Shaping a minibinder against a FeoA-like domain

The target is a ferrous iron transporter FeoA-like domain-containing protein from Phycisphaerales, or possibly one domain of it: MVATESQQVYTVGVIVTEPTRTKPIRLTQLAQGQSARLDSSSLPDIQTEELRAMGLGPECELRVCKMGEPCIIWLGSGAGGCRIALAKKLADHLHVRPC

The starting design is a minibinder of 76 residues: PLSEEEIDEIIAEVFRRARKILKENGIKPNQLVLIKIPDPDSPDFSPDPILPFKDGGSLTLSLNYEGFNFTVEVLQ

Co-folded model of the target and the binder:
Amino acid sequence: MVATESQQVYTVGVIVTEPTRTKPIRLTQLAQGQSARLDSSSLPDIQTEELRAMGLGPECELRVCKMGEPCIIWLGSGAGGCRIALAKKLADHLHVRPC
Amino acid sequence: PLSEEEIDEIIAEVFRRARKILKENGIKPNQLVLIKIPDPDSPDFSPDPILPFKDGGSLTLSLNYEGFNFTVEVLQ
């Protein structure tokens, strides 16, 4: 009985793990001064689209200026930077991947 | 010149005023989004953001405070 090295190579190829993605957290779980990228929204599609139209869409880069009520963030991509204030209740529905 | 902290306090006060205006008009402010203002360190710090009126699930308020014109979105 011969165990083939191709099975070992195939197993190694299967074991070659894809990079582990950081679990998204709620935007409100970021600390002041922390940067992240927007991952997803649990808001209704209409509201999600309106936020996207303001520049708060998937993969946008953001930084927390002040955490609280309101939650104030800096959007640094696309428009030369700006501040947006969100109700904390709304920010709780946004998920981000910390940078 | 305004510090980042002073700008954030101005934004927070505008947010509180928007909620008060909505309450006084019988509108429950469930979800507020305050529009952007420029970075205070920008050499062209003269915010003049005119956000488009949006149909559907949002209401827009305009407020002047501390020399800035703010547009507040209320997501319905």

The site combines a target strand, Cys82 to Leu86, with a helical surface bearing Gln47, Glu50, Leu51, Met54 and Leu90. The binder's first strand pairs with the target strand, while its Val33 and Leu75 rest against the helical surface. Its first helix covers target Pro70 and Ile72 and forms salt bridges nearby.

All structures and effects on binding are computed estimates, untested by experiment. Each round makes substitutions in the template, the best design so far, and is judged against it.

Round 1 changes isoleucine 35 to lysine, and the predicted binding verdict is strongly unfavorable. Ile35, in the binder's first strand, only grazes target Arg83, yet the variant has no reliably modeled binding position. So slight a contact does not explain the loss. The starting design remains the template.

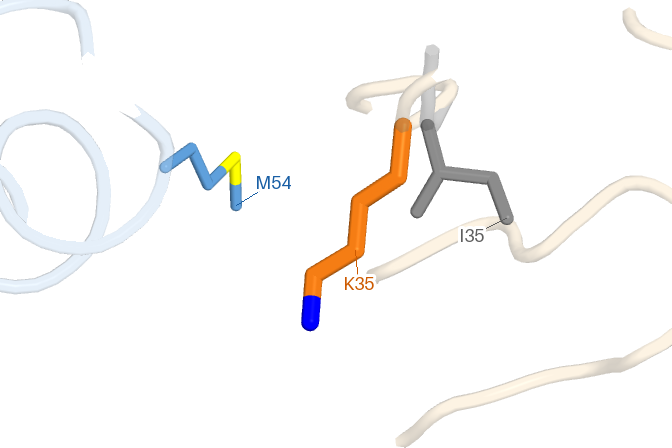
Isoleucine 35 to lysine near target Met54, with the old side chain in gray, the new one in orange and target residues in blue. Dashes in these pictures mark polar contacts in a single prediction; the description keeps to bonds found in a majority of the models.

Round 2 changes phenylalanine 15 to tyrosine, lysine 36 to methionine, aspartate 55 to proline and glutamate 73 to leucine, and the binder ends up with better predicted binding. In the first helix, Tyr15 keeps contact with target Pro70 and Ala87 and hydrogen bonds to Glu69, though it leaves Ala85 and Leu86. Binder position 36 trades packing against target Cys82 for a backbone hydrogen bond with Arg83. Leu73, in the third strand, removes a negative charge beside target Glu50, plausibly easing repulsion, while loop position 55 makes no lasting contact before or after. No single substitution can be credited, and all four enter the template.

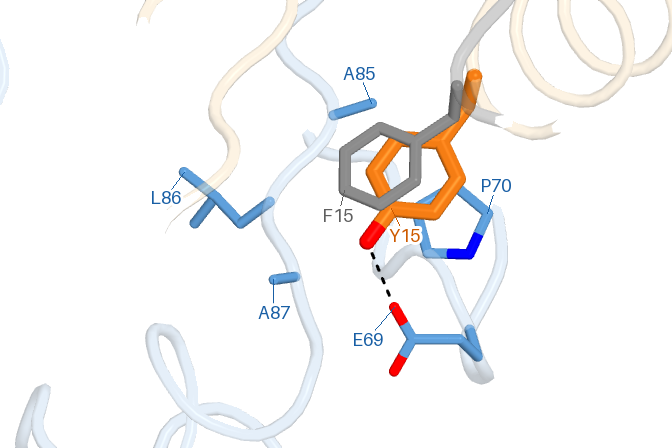
Phenylalanine 15 to tyrosine, with target Glu69, Pro70, Ala85, Leu86 and Ala87.

In round 3 the substitution is glutamate 9 to isoleucine: predicted binding holds. The binder's first helix loses a salt bridge to target Lys66, and isoleucine finds no steady partner, suggesting that this bridge contributes little. The template is unchanged.

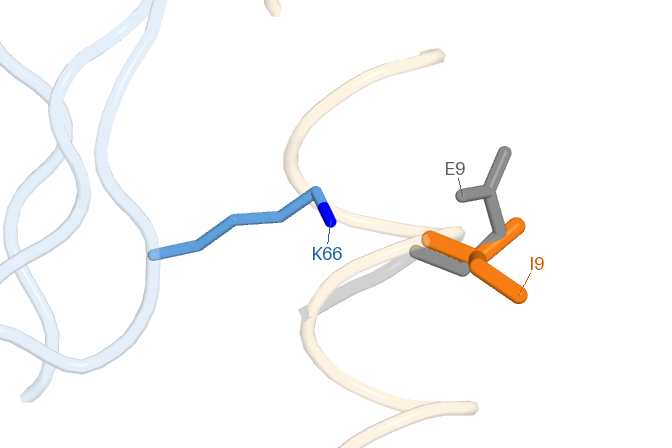
Glutamate 9 to isoleucine, with target Lys66.

Looking at round 4, which changes glutamate 4 to arginine, alanine 12 to glycine, tyrosine 15 to leucine and leucine 34 to phenylalanine, the computed verdict is strongly unfavorable. No dependable complex emerges. In the template, binder Glu4 pairs with target Arg63 and Arg83, binder Tyr15 covers target Pro70, and binder Leu34 lies against target Ala85. Charge reversal, loss of the ring or crowding at the strand could each hurt, and glycine may loosen the helix even though binder Ala12 has no steady target contact. None is kept.

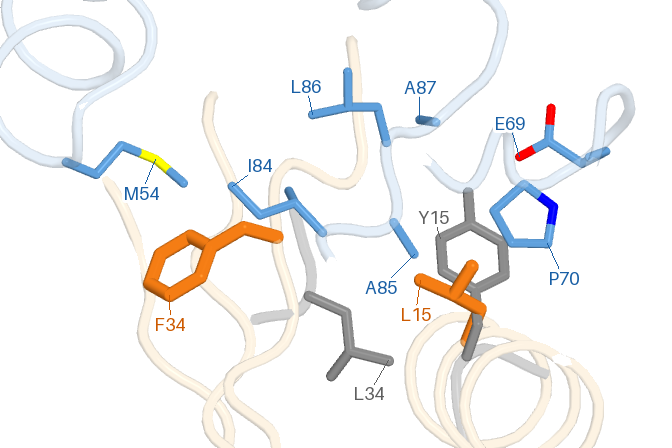
Leucine 34 to phenylalanine and tyrosine 15 to leucine, with the variant laid onto the template's pose near target Met54, Pro70 and Ala85.

As for round 5, glutamine 76 to asparagine, the binder is expected to bind about as well as before. Its last residue exchanges a backbone hydrogen bond to target Gln47 for one to Glu50 and also touches Ile46. The chain end seems able to swap partners at little cost. The template keeps glutamine.

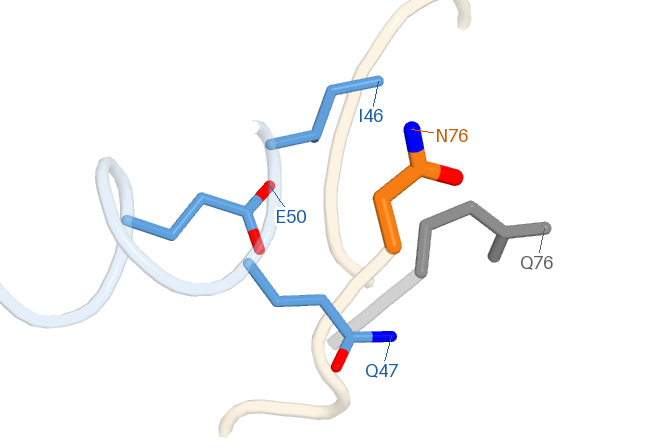
Glutamine 76 to asparagine, with target Ile46, Gln47 and Glu50.

Round 6 concerns leucine 75 to histidine: modeled binding worsens sharply. Leu75, in the binder's third strand, nestles among target Gln47, Glu50, Leu51 and Leu90. Histidine hydrogen bonds to Glu50 but loses the target leucines, and binder Val33 parts from target Met54. A polar bond apparently cannot replace this hydrophobic packing, and leucine stays.

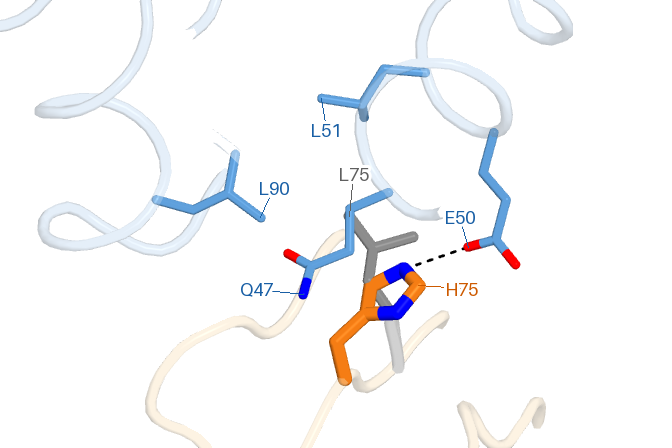
Leucine 75 to histidine, with target Gln47, Glu50, Leu51 and Leu90.

For round 7, leucine 34 to isoleucine with leucine 75 to threonine, the predicted verdict is unfavorable. Binder Ile34 keeps the backbone hydrogen bond with target Ala85 but loses the packing against it. The short Thr75 reaches only target Gln47, again leaving the hydrophobic patch. Either loss could matter, and both substitutions are dropped.

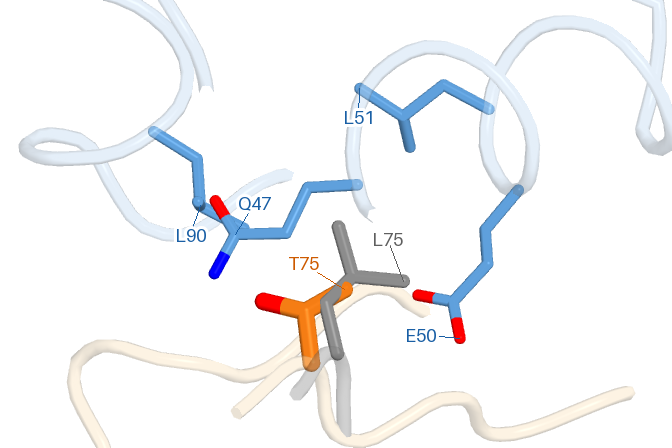
Leucine 75 to threonine, with target Gln47, Glu50, Leu51 and Leu90.

With glutamate 4 to alanine in round 8, the binder ends up with about the same computed affinity. Its first helix gives up salt bridges to target Arg63 and Arg83, and alanine merely brushes the latter. Such bridges often add little when water competes for the charges, which may be the case here. The template stands.

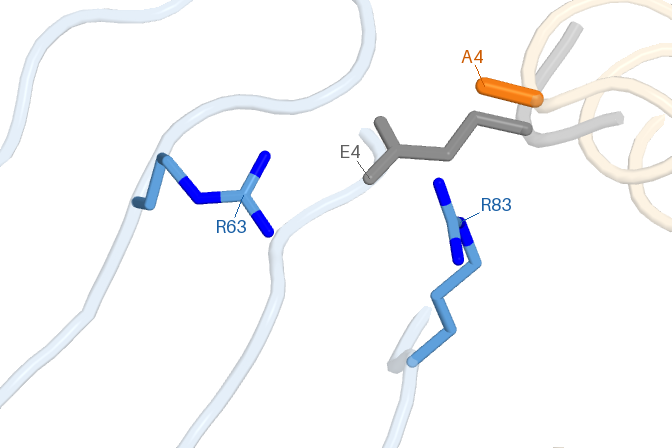
Glutamate 4 to alanine, with target Arg63 and Arg83.

Round 9 brings isoleucine 11 to arginine, alanine 12 to methionine, valine 33 to leucine and leucine 75 to methionine: predicted binding worsens greatly. The variant cannot be placed on the target with confidence. In the template, binder Ile11 meets target Ile72 and Arg83, so arginine there might bring like charges together. Larger or longer side chains at binder positions 12, 33 and 75 might also disturb the fit. The causes cannot be separated, and the set is discarded.

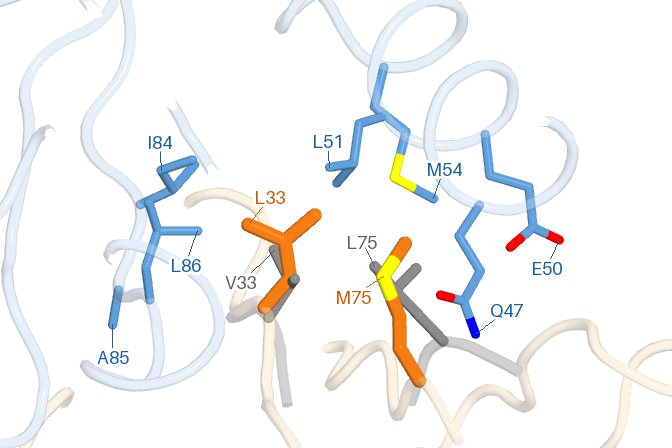
Leucine 75 to methionine and valine 33 to leucine, with target residues including Glu50, Leu51, Met54 and Leu86.

Looking at round 10, serine 58 to glutamate with leucine 75 to asparagine, the modeled verdict is strongly unfavorable. Ser58, in a binder loop, hydrogen bonds to target Glu50, whereas glutamate sets a like charge beside it. Binder Asn75 gains a hydrogen bond to target Glu50 but leaves Leu51 and Leu90. Repulsion and lost packing may both contribute, and neither substitution is kept.

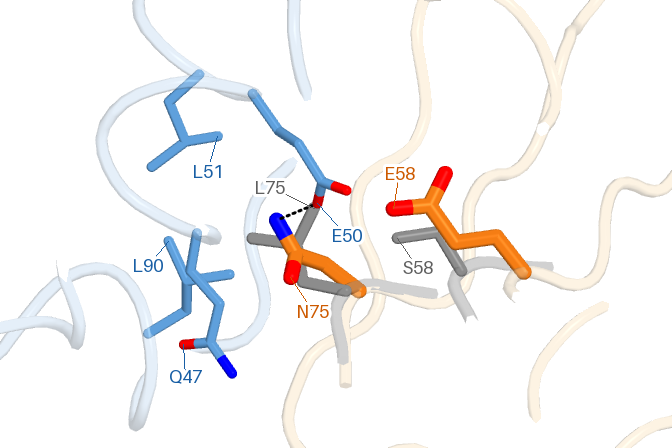
Leucine 75 to asparagine and serine 58 to glutamate, with target Gln47, Glu50, Leu51 and Leu90.

As for round 11, leucine 32 to glutamine, the binder is predicted to bind worse. It shifts on the target, and the backbone hydrogen bond with target Ala87 passes from binder position 32 to Val33. The new glutamine touches target Leu90, but binder Val33 leaves target Met54 and Leu86 as binder Leu34 moves onto target Met54 and Ile84. The first strand appears to slip into a poorer register. Leucine stays.

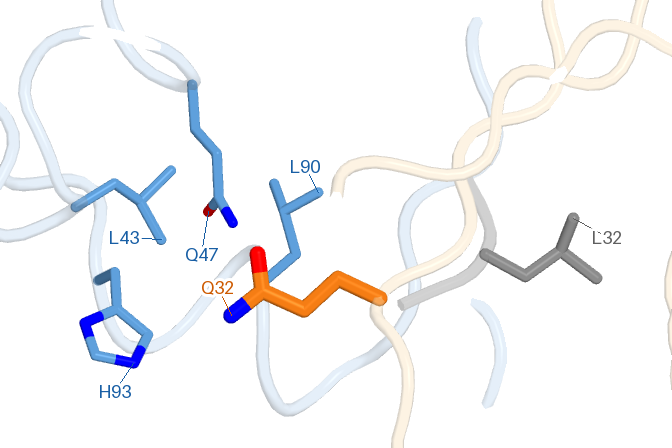
Leucine 32 to glutamine, with the old binder laid onto the new pose near target Leu43, Gln47, Leu90 and His93.

In round 12 the substitution is tyrosine 15 to arginine: computed binding worsens severely. The binder's ring lies against target Glu69, Pro70 and Ala87, and with arginine no credible binding position is found. Although arginine could in principle pair with that glutamate, the surface seems to need aromatic packing. The substitution is set aside.

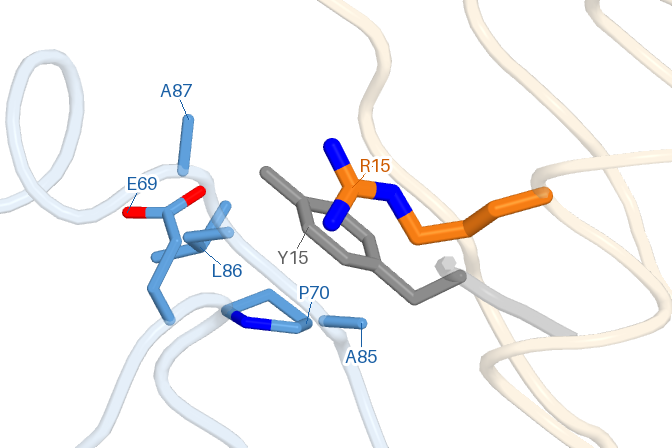
Tyrosine 15 to arginine, with target Glu69, Pro70, Ala85, Leu86 and Ala87.

For round 13, glutamine 31 to serine, the predicted verdict is favorable. Gln31, in the binder's first strand, only skims target Gln47, Ala87 and Leu90, whereas serine settles against Leu90. The smaller side chain may let this end of the strand sit closer. Ser31 joins the template.

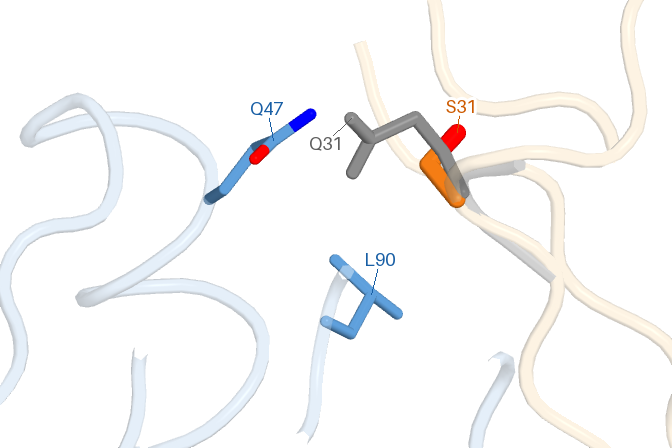
Glutamine 31 to serine, with target Gln47 and Leu90.

With tyrosine 15 to phenylalanine and isoleucine 35 to lysine in round 14, the binder ends up with better modeled binding. Binder Phe15 gives up the hydrogen bond to target Glu69 and rests on Pro70 and Ala85. Binder Lys35 preserves isoleucine's packing against target Met54 and Ile84, reaches Cys82, and hydrogen bonds to the Met54 backbone, as suits a long hydrocarbon stem with a polar tip. The pose shifts, and binder Asp8 switches its salt bridge from target Arg83 to Lys66.

Both substitutions enter the template, their separate effects unknown. The same pairing of Phe15 and Lys35 fares badly in round 1, so its value appears to depend on binder substitutions adopted since.

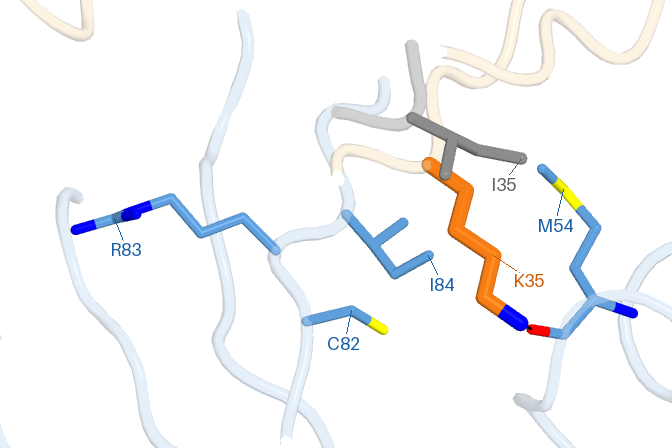
Isoleucine 35 to lysine, with target Met54, Cys82, Arg83 and Ile84.

Round 15 concerns leucine 34 to alanine and serine 58 to arginine: predicted binding worsens. Binder Ala34 keeps the backbone bond with target Ala85, and binder Arg58 turns a hydrogen bond to target Glu50 into a salt bridge. However, binder Met36 loses its packing against target Arg83, and binder Asp8 swings back to that arginine. Trimming leucine may deprive the strand of support, though the contacts do not settle the cause. The template stands.

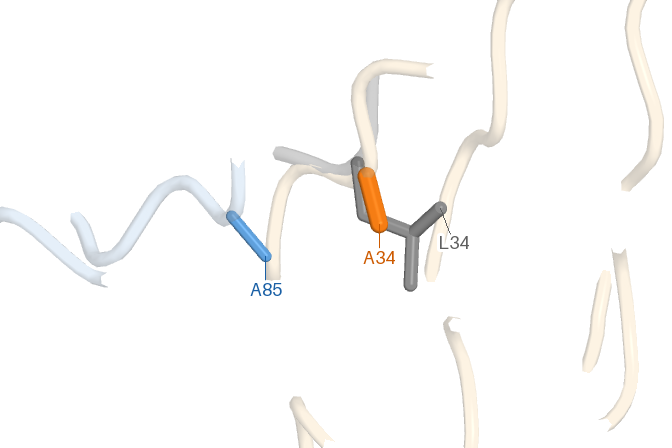
Leucine 34 to alanine, with target Ala85.

Looking at round 16, which changes valine 33 to methionine, isoleucine 37 to valine, threonine 71 to methionine and leucine 73 to arginine, the computed verdict is strongly unfavorable. In the first strand, Met33 adds contact with target Leu90, while Val37 loses a faint touch on target Cys82. In the third, Met71 and Arg73 still meet target Met54, but the arginine no longer lies against target Glu50. Binder Asp8 also leaves target Lys66. These modest changes do not clearly account for so large a loss, and nothing is kept.

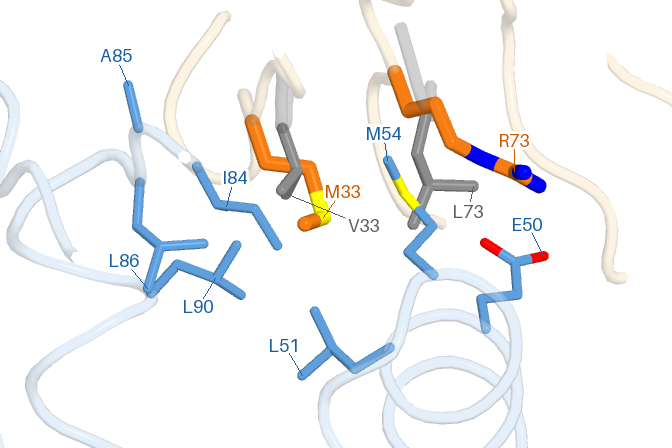
Valine 33 to methionine and leucine 73 to arginine, with target residues including Glu50, Leu51, Met54, Leu86 and Leu90.

As for round 17, with isoleucine 11 to leucine, lysine 35 to isoleucine, methionine 36 to lysine and glycine 56 to aspartate, the binder is expected to bind far worse. Binder Leu11 exchanges target Ala85 for Arg83, and binder Ile35 retains only the packing against target Met54. Binder Lys36 keeps its backbone bond with target Arg83 but loses the packing, while Asp56, in a binder loop, touches target Ile46 and brings negative charge near Glu50. Any of these could contribute, and all are dropped.

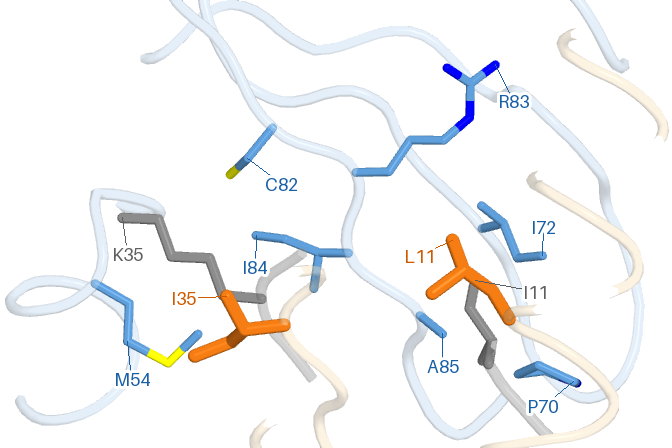
Lysine 35 to isoleucine and isoleucine 11 to leucine, with target residues including Met54, Ile72, Arg83 and Ala85.

In round 18 the substitution is isoleucine 11 to leucine alone: predicted binding worsens sharply. Leucine still meets target Ile72 and Ala85 and adds Arg83, while binder Asp8 moves from target Lys66 to Arg83. The two side chains differ only in branching, so shape probably governs how the helix seats. This substitution could by itself explain round 17, leaving the other changes there unjudged. Isoleucine stays.

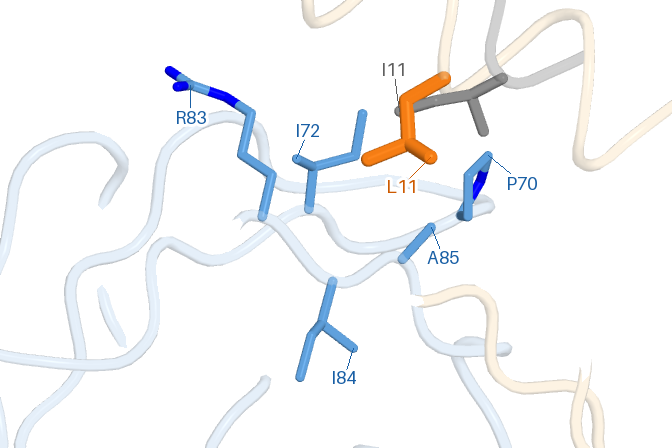
Isoleucine 11 to leucine, with target Pro70, Ile72, Arg83, Ile84 and Ala85.

The best design overall is the template from round 14: PLSEEEIDEIIAEVFRRARKILKENGIKPNSLVLKMIPDPDSPDFSPDPILPFKPGGSLTLSLNYEGFNFTVLVLQ

It carries glutamine 31 to serine, isoleucine 35 to lysine, lysine 36 to methionine, aspartate 55 to proline and glutamate 73 to leucine. Its interface is modeled with confidence, and it is predicted to bind far better than the starting design.

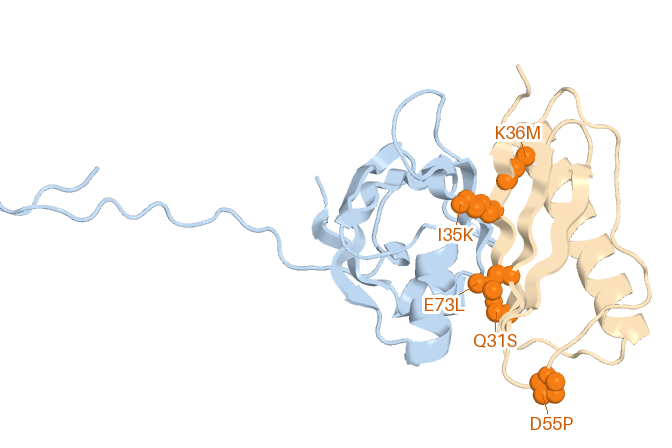
The whole final complex, with the target in pale blue, the binder in pale orange and side chains that differ from the start as orange spheres.

The predictions favor a binder that pairs its backbone at positions 34 and 36 with target Ala85 and Arg83 and surrounds that pairing with well-fitted hydrophobic side chains. In the binder's helix, they favor isoleucine at 11 against target Ile72 and an aromatic ring at 15 over target Pro70. In its strands, they favor leucine at 75 against the target's helical surface, a small serine at 31, and leucine at 32, which seems to preserve the register. Binder Val33, Leu34, Met36 and Leu73 belong to the best combination, though none is varied alone, and Lys35 reaches the backbone of target Met54 in a suitable background.

The salt bridges from binder Glu4 and Glu9 each appear dispensable. The predictions argue against polar residues at binder position 75, arginine at 15, glutamine at 32 and even leucine at 11. Less directly, they argue against acidic side chains at binder positions 56, 58 and 73, where they would face target Glu50.